# A two-helix minibinder on an Anaerotignum integrase

The surface covered by the binder was a mostly helical face of a site-specific integrase from Anaerotignum, possibly a single domain of that protein. It mixed leucine, valine, alanine and phenylalanine with asparagines and several charged side chains. The binder was a 63-residue miniprotein that laid two helices against it.

Target sequence: MNANCLNQKNIEIYLQYLKEQEKSTGTLEKYKRELYELLTFLSGKNESKEELISWKAKLEQKYCPAGVNGRLVAANGFFLFLADMICA

Starting binder sequence: MRRMLRELARRWDRVFDFFARPVRRRRRRDRGTDADDDTVDRILLRELDALLLETLDFIKEFA

Predicted structure:
Amino acid sequence: MNANCLNQKNIEIYLQYLKEQEKSTGTLEKYKRELYELLTFLSGKNESKEELISWKAKLEQKYCPAGVNGRLVAANGFFLFLADMICA
Amino acid sequence: MRRMLRELARRWDRVFDFFARPVRRRRRRDRGTDADDDTVDRILLRELDALLLETLDFIKEFA
């Protein structure tokens, strides 16, 4: 059982997976920036619902609704990838 | 629990498709009005937030 699944190694595995799914270079760079932003926010903290709620609130103060939604899309895609990898 | 993972994936596909398409098509058709864009964004925020939290719960239960 992995205690911390949100790390740099798993982000890079996910980005390589997306590259193999033929996502554009621009899409990959955007997701990389956004996922590392999330990882930085969680650095030294528990991976918990409370921390994700705080992260979302911070995004809402910095970005327009479309920008917030885009970052939630990136996080959701990554989390679903992790869930699938763990169950395999 | 693979059934639950499939459900999460199906919800993700629906939310992602809704995110990618309805806003662009609506904006293109109703150029002078954006009255529903804020509503669509709020619905997406709630769905994406709920899905993210449920997926985290799934990861922690099986990790």

All structures and binding effects here were computed, and none should be taken as an experimental result. In each round, a script made one or more substitutions in the incumbent, the best design up to that point, and the variant was compared with it.

## The middle of the second helix

Round 1 tested L48P. With this substitution present, the binder's predicted hold on the target loosened sharply. Binder Leu48 had rested against target Asn69, Leu72 and Val73, with a backbone hydrogen bond to Asn76. The variant could not be placed reliably on the target. Proline lacks an amide hydrogen and bends helices, so it probably disturbed the backbone as well as shrinking the nonpolar contact.

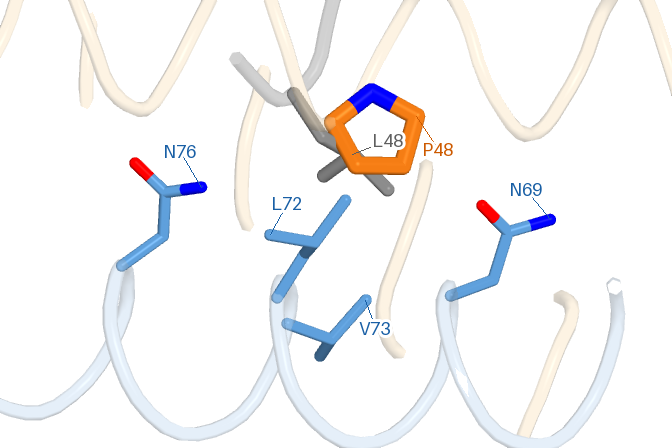
L48P is shown beside target Asn69, Leu72, Val73 and Asn76, with the old side chain gray, the new one orange and target residues blue. The close-ups each come from a single predicted structure, whose polar contacts are dashed; the text goes by what most predictions agree on, which may be fewer bonds.

In round 2, the model indicated that L53D greatly weakened the interface. Binder Leu53 had lain against target Lys49 and Leu52, and its replacement left the binding arrangement uncertain. Although aspartate might pair with a lysine, this spot seemed to need a hydrocarbon that could cover the target's leucine and the nonpolar stem of Lys49.

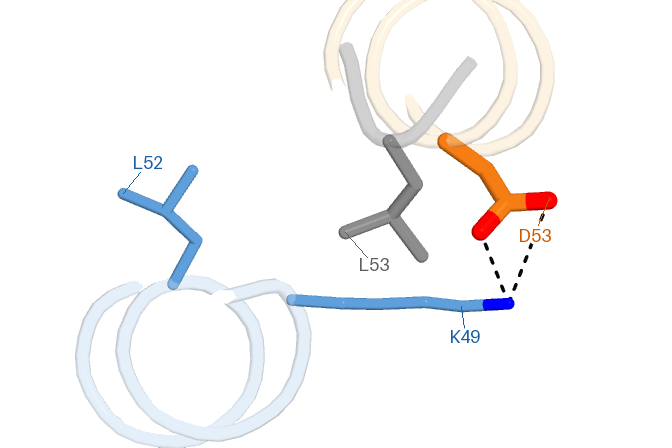
L53D is shown with target Lys49 and Leu52.

What L51I did to predicted binding in round 3 was leave it about as it was. Leucine and isoleucine both touched target Asn76. Elsewhere, binder Thr55 reached target Leu80, while binder Leu45 lost touch with Asn69. The position apparently tolerated a change in branching at equal size, but the substitution was not kept.

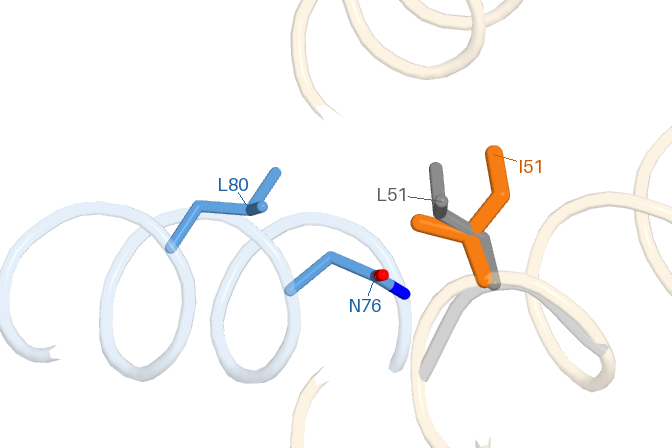
L51I is shown with target Asn76 and Leu80.

Round 4 paired L52Q+T55Y, and the predicted hold became much looser. Binder Leu52 had nestled among target Leu52, Ala75, Asn76 and Phe79, its backbone hydrogen-bonded to Asn76, and binder Thr55 had also touched Phe79. No dependable complex emerged. Burying a polar amide or crowding the site with a tyrosine ring could each have been responsible.

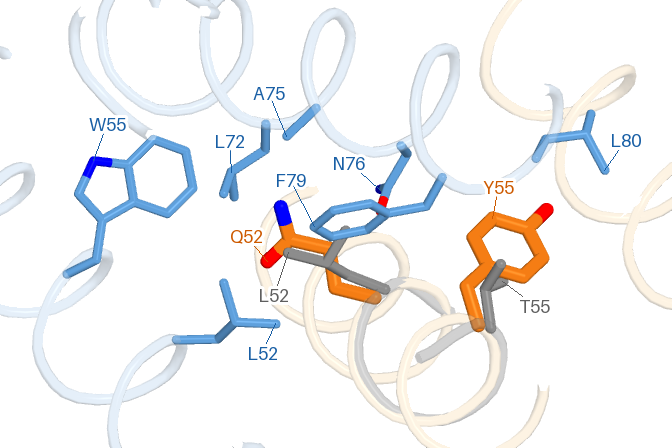
L52Q+T55Y is shown with target Leu52, Trp55, Leu72, Ala75, Asn76, Phe79 and Leu80.

For round 5, the model said that L52M+A63K weakened the interface, though less severely. The variant's position was again uncertain. Methionine kept binder position 52 nonpolar but may have fitted less snugly than branched leucine. Binder Ala63 had only grazed target Cys5 and Ile86, and the effect of a lysine there could not be separated out.

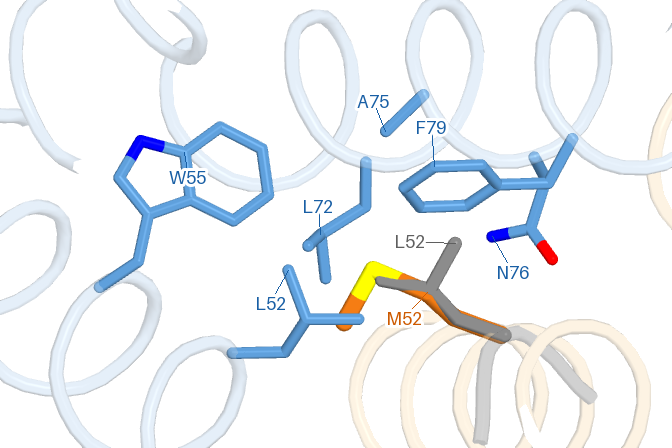
L52M is shown with target Leu52, Trp55, Leu72, Ala75, Asn76 and Phe79.

The effect of L48M+D57Q+F58Y in round 6 was a large drop in predicted binding. The set changed the leucine over target Leu72 and Val73, removed the charge that binder Asp57 had offered to target Lys49, and added a hydroxyl to the ring lying against target Ala83 and Cys87. With no trustworthy placement, the loss could not be traced to any one of them. The starting design remained the incumbent.

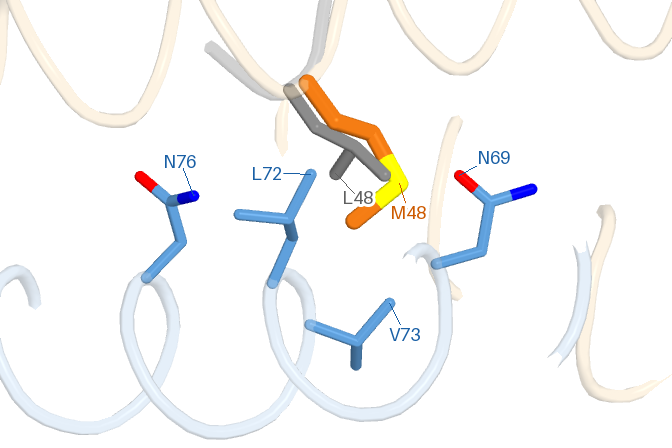
L48M is shown with target Asn69, Leu72, Val73 and Asn76.

## The Glu47 loop and the Leu80 patch

Round 7 introduced D17A+L56Y, and the modelled hold tightened. Binder Leu56 had touched target Ser48, Leu52 and Phe79. Tyrosine kept these, extended to Leu6, Glu47 and Lys49, and hydrogen-bonded to Glu47. Binder Lys60 traded its bond to the Glu47 backbone for a salt bridge with that residue and a bond to the backbone of target Ala3.

A ring with a polar tip suited this boundary between nonpolar surface and charged loop. Binder position 17 had no lasting target contact before or after, so tyrosine was the likelier cause, although alanine could have stabilized the first helix. Both substitutions entered the incumbent.

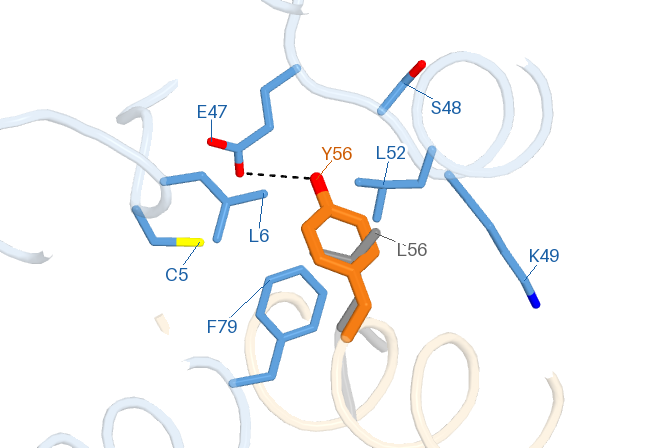
L56Y is shown with target Cys5, Leu6, Glu47, Ser48, Lys49, Leu52 and Phe79.

In round 8, the model found that L8H weakened the interface substantially. At this first-helix position, leucine and histidine alike only brushed target Leu80. Farther away, binder Phe58 lost target Ala83 and Cys87 and binder Leu51 lost Asn76, while binder Asp41 and Thr55 gained contacts. The direct contact did not explain the result, but Leu8 may have helped hold the binder's helices in register.

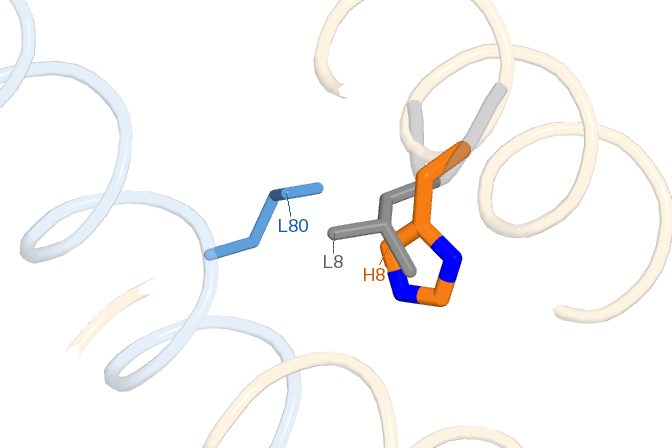
L8H is shown with target Leu80.

What W12N did in round 9 was weaken predicted binding by a wide margin. Binder Trp12 had spread across target Val73, Asn76, Gly77 and Leu80, whereas asparagine reached only Leu80. Glycine leaves an opening on a helix surface that a broad ring can cover, and the small amide presumably left it bare.

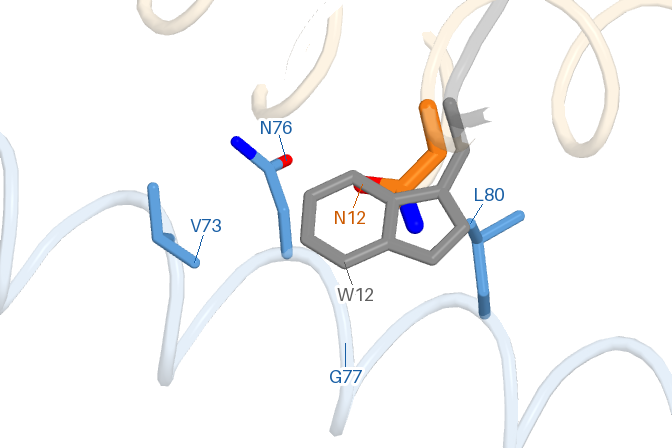
W12N is shown with target Val73, Asn76, Gly77 and Leu80.

## The flanks of the central patch

With D57W+I59L in place in round 10, the expected hold loosened considerably. Binder Asp57 had formed a salt bridge with target Lys49, but tryptophan found no stable partner. Leucine at binder position 59 kept isoleucine's contacts with target Cys5, Phe79, Leu82 and Ala83 and lost Ile86. Binder Trp12 also slipped off Val73, and the Leu48 backbone lost its bond to Asn76. The missing charge pair was a plausible cause, though it was not tested alone.

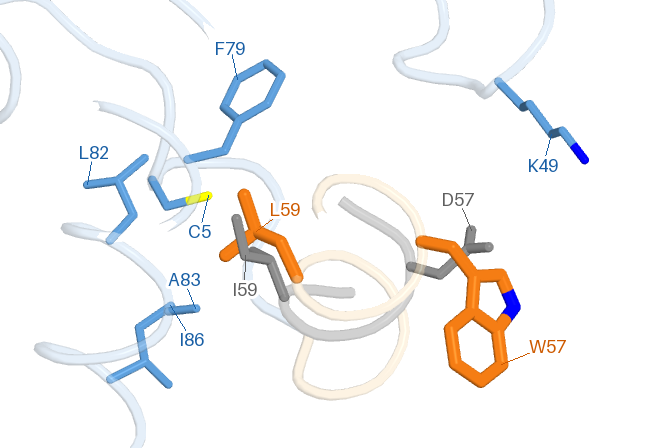
D57W+I59L is shown with target Cys5, Lys49, Phe79, Leu82, Ala83 and Ile86.

For round 11, the model said that L45F left the interface about as strong as before. Binder Leu45 had touched target Glu60 and made a backbone hydrogen bond to Asn69. Phenylalanine kept Glu60 and reached Val68 and Leu72, but the bond disappeared. The gain and loss may have cancelled, and the incumbent stayed.

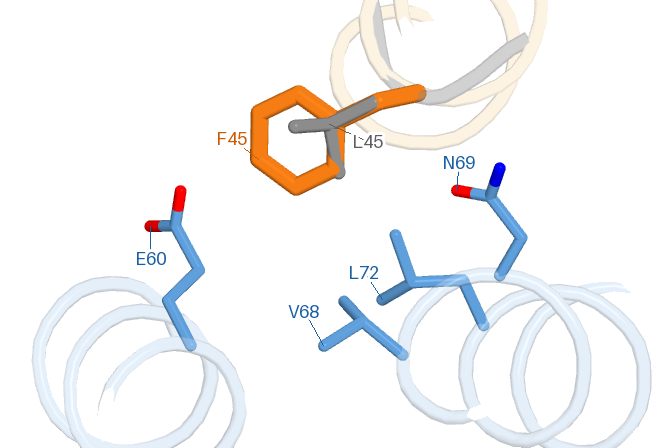
L45F is shown with target Glu60, Val68, Asn69 and Leu72.

The net effect of F19K+D49L+L51V in round 12 was weaker predicted binding. Binder Phe19 had covered target Asn69, Gly70 and Val73, and lysine no longer reached Gly70. Binder Leu49 still met target Lys56, and Val51 still met Asn76. Replacing a flat ring with a flexible, charged chain seemed the likeliest cost, although valine's poorer fit to helical backbones could have contributed.

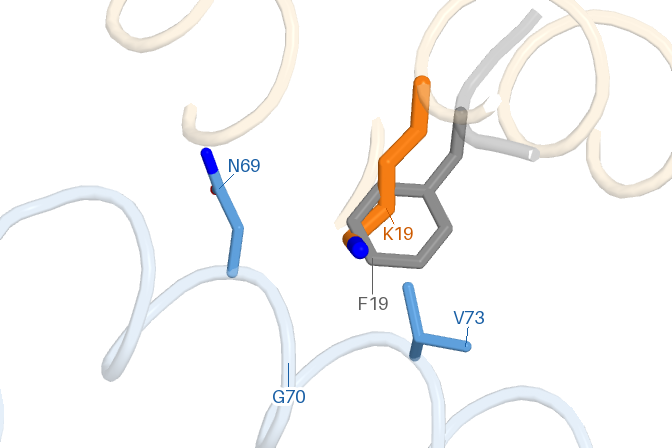
F19K is shown with target Asn69, Gly70 and Val73.

## The binder's ends and the interface rim

Round 13 tested A63Q, and the predicted hold tightened. The binder's terminal alanine had made only glancing contact with target Ile86. Glutamine lay against target Ala3 and hydrogen-bonded to its backbone. A long, neutral, polar side chain appeared to suit the exposed backbone near the target's N-terminus, and this variant became the incumbent.

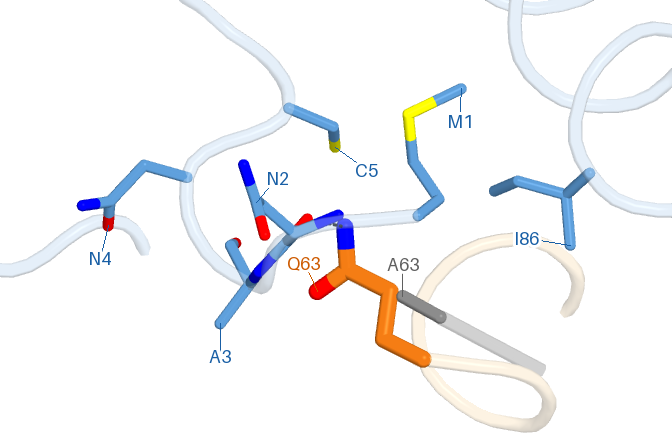
A63Q is shown with target Met1, Asn2, Ala3, Asn4, Cys5 and Ile86.

In round 14, the model indicated that L5A+F19A+Y56M weakened the interface. Binder Leu5 had touched target Ala83, Asp84 and Cys87, but alanine merely skimmed Cys87. Binder Ala19 likewise kept only a faint contact with Val73. Methionine at binder position 56 preserved tyrosine's packing without its hydrogen bond to target Glu47. Each substitution gave something up, so the loss may have been shared.

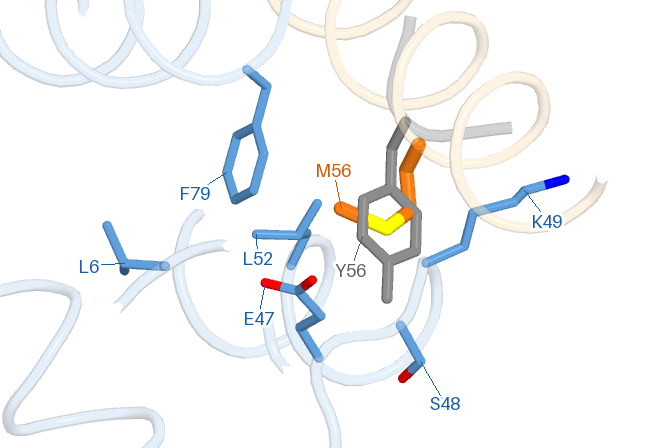
Y56M is shown with target Leu6, Glu47, Ser48, Lys49, Leu52 and Phe79.

What L45Q+Y56N+D57E did to predicted binding in round 15 was weaken it severely. The variant had no well-defined position on the target. Asparagine at binder position 56 was probably too short and polar to span target Glu47 and Phe79 as tyrosine had. However, the binder's leucine beside target Glu60 had also turned polar, and its acid facing Lys49 had lengthened, so the cause remained open.

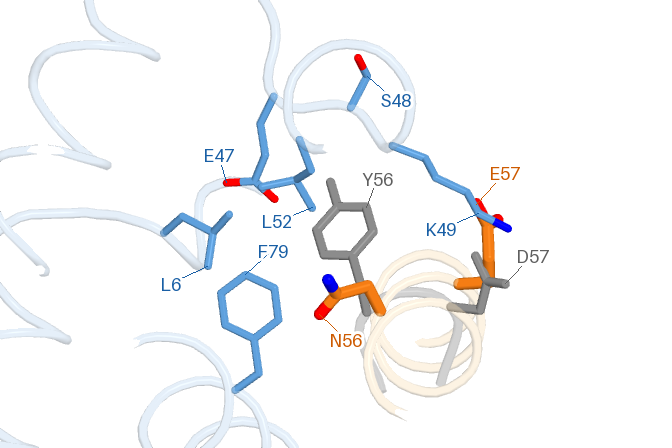
Y56N+D57E is shown on the earlier design's pose, with target Leu6, Glu47, Ser48, Lys49, Leu52 and Phe79.

With L8F in round 16, the computed hold loosened. Phenylalanine, like leucine, scarcely reached target Leu80. Binder Phe62 gained target Ile86 and Cys87, but binder Ala9 lost Leu80, Ile59 lost Ile86, and Lys60 lost its bond to Ala3. Both rings tried at position 8 had thus shifted distant contacts, suggesting a structural role for leucine, with the nonpolar ring the less disruptive.

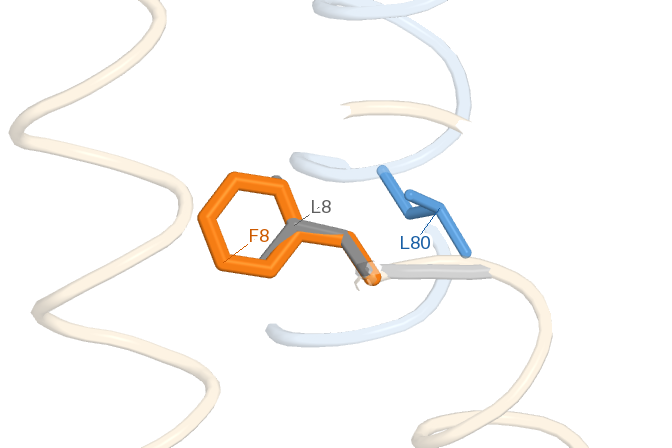
L8F is shown with target Leu80.

For round 17, the model said that D38R+D49L+F62I strengthened the interface. Binder Ile62 settled against target Ile86, which phenylalanine had only grazed. Binder Leu49 touched target Lys56 as aspartate had, perhaps suiting the lysine's hydrocarbon stem. Position 38 had no persistent target contact with either residue. Binder Leu44 gained target Asn69 and Tyr56 added a bond to the Glu47 backbone, while Ile59 lost Cys5 and Ile86, and Gln63 lost its bond to Ala3. All three substitutions were kept, but none could be credited alone, and D49L had also been part of the weaker variant in round 12.

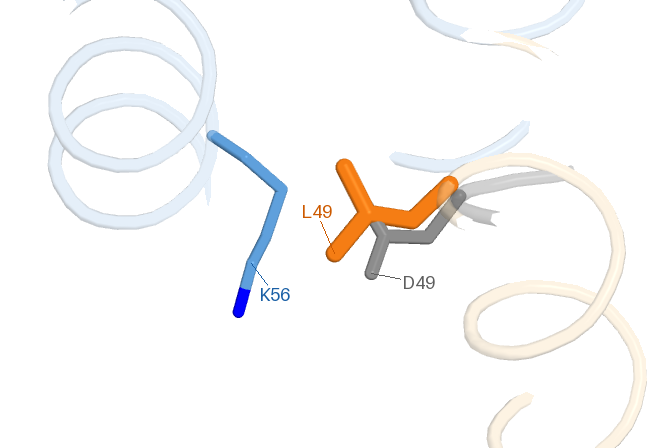
D49L is shown with target Lys56.

## The interface as a whole

The round 17 design was the best overall, carrying D17A+D38R+D49L+L56Y+F62I+A63Q. Its interface was modelled with confidence, and its predicted binding was far better than that of the starting design.

Final binder sequence: MRRMLRELARRWDRVFAFFARPVRRRRRRDRGTDADDRTVDRILLRELLALLLETYDFIKEIQ

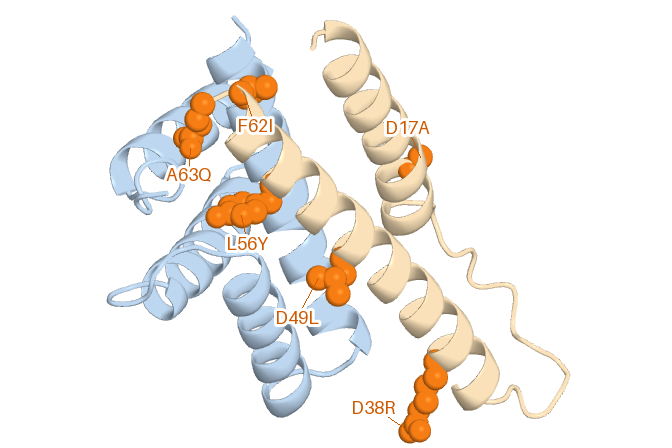
The final complex is shown with the target pale blue, the binder pale orange and the side chains that differ from the start as orange spheres.

The predictions favored a nonpolar core, with binder Leu48, Leu52 and Leu53 covering target Leu52, Leu72, Val73, Ala75 and Phe79, and backbone hydrogen bonds reaching Asn69 and Asn76. On the first helix, they favored broad rings over the target's glycines: Trp12 at Gly77 and, less certainly, Phe19 at Gly70. Binder Leu5, Phe58, Ile59 and Ile62 extended the nonpolar cover from target Leu82 to Cys87.

At the rim, the preferred designs had binder Tyr56 linking target Phe79 to Glu47, Asp57 paired with Lys49, and Lys60 paired with Glu47, though none was tested in isolation. Glutamine was favored over alanine at binder position 63, even if its hydrogen bond did not persist. Positions 45 and 51 each tolerated another nonpolar residue.

The predictions argued against proline at binder position 48, an acid at 53, a small polar residue at 12 and rings at the nearly noncontacting position 8. On the weaker evidence of combined substitutions, they also favored keeping binder Leu52, the ring at 56 and the short acid at 57.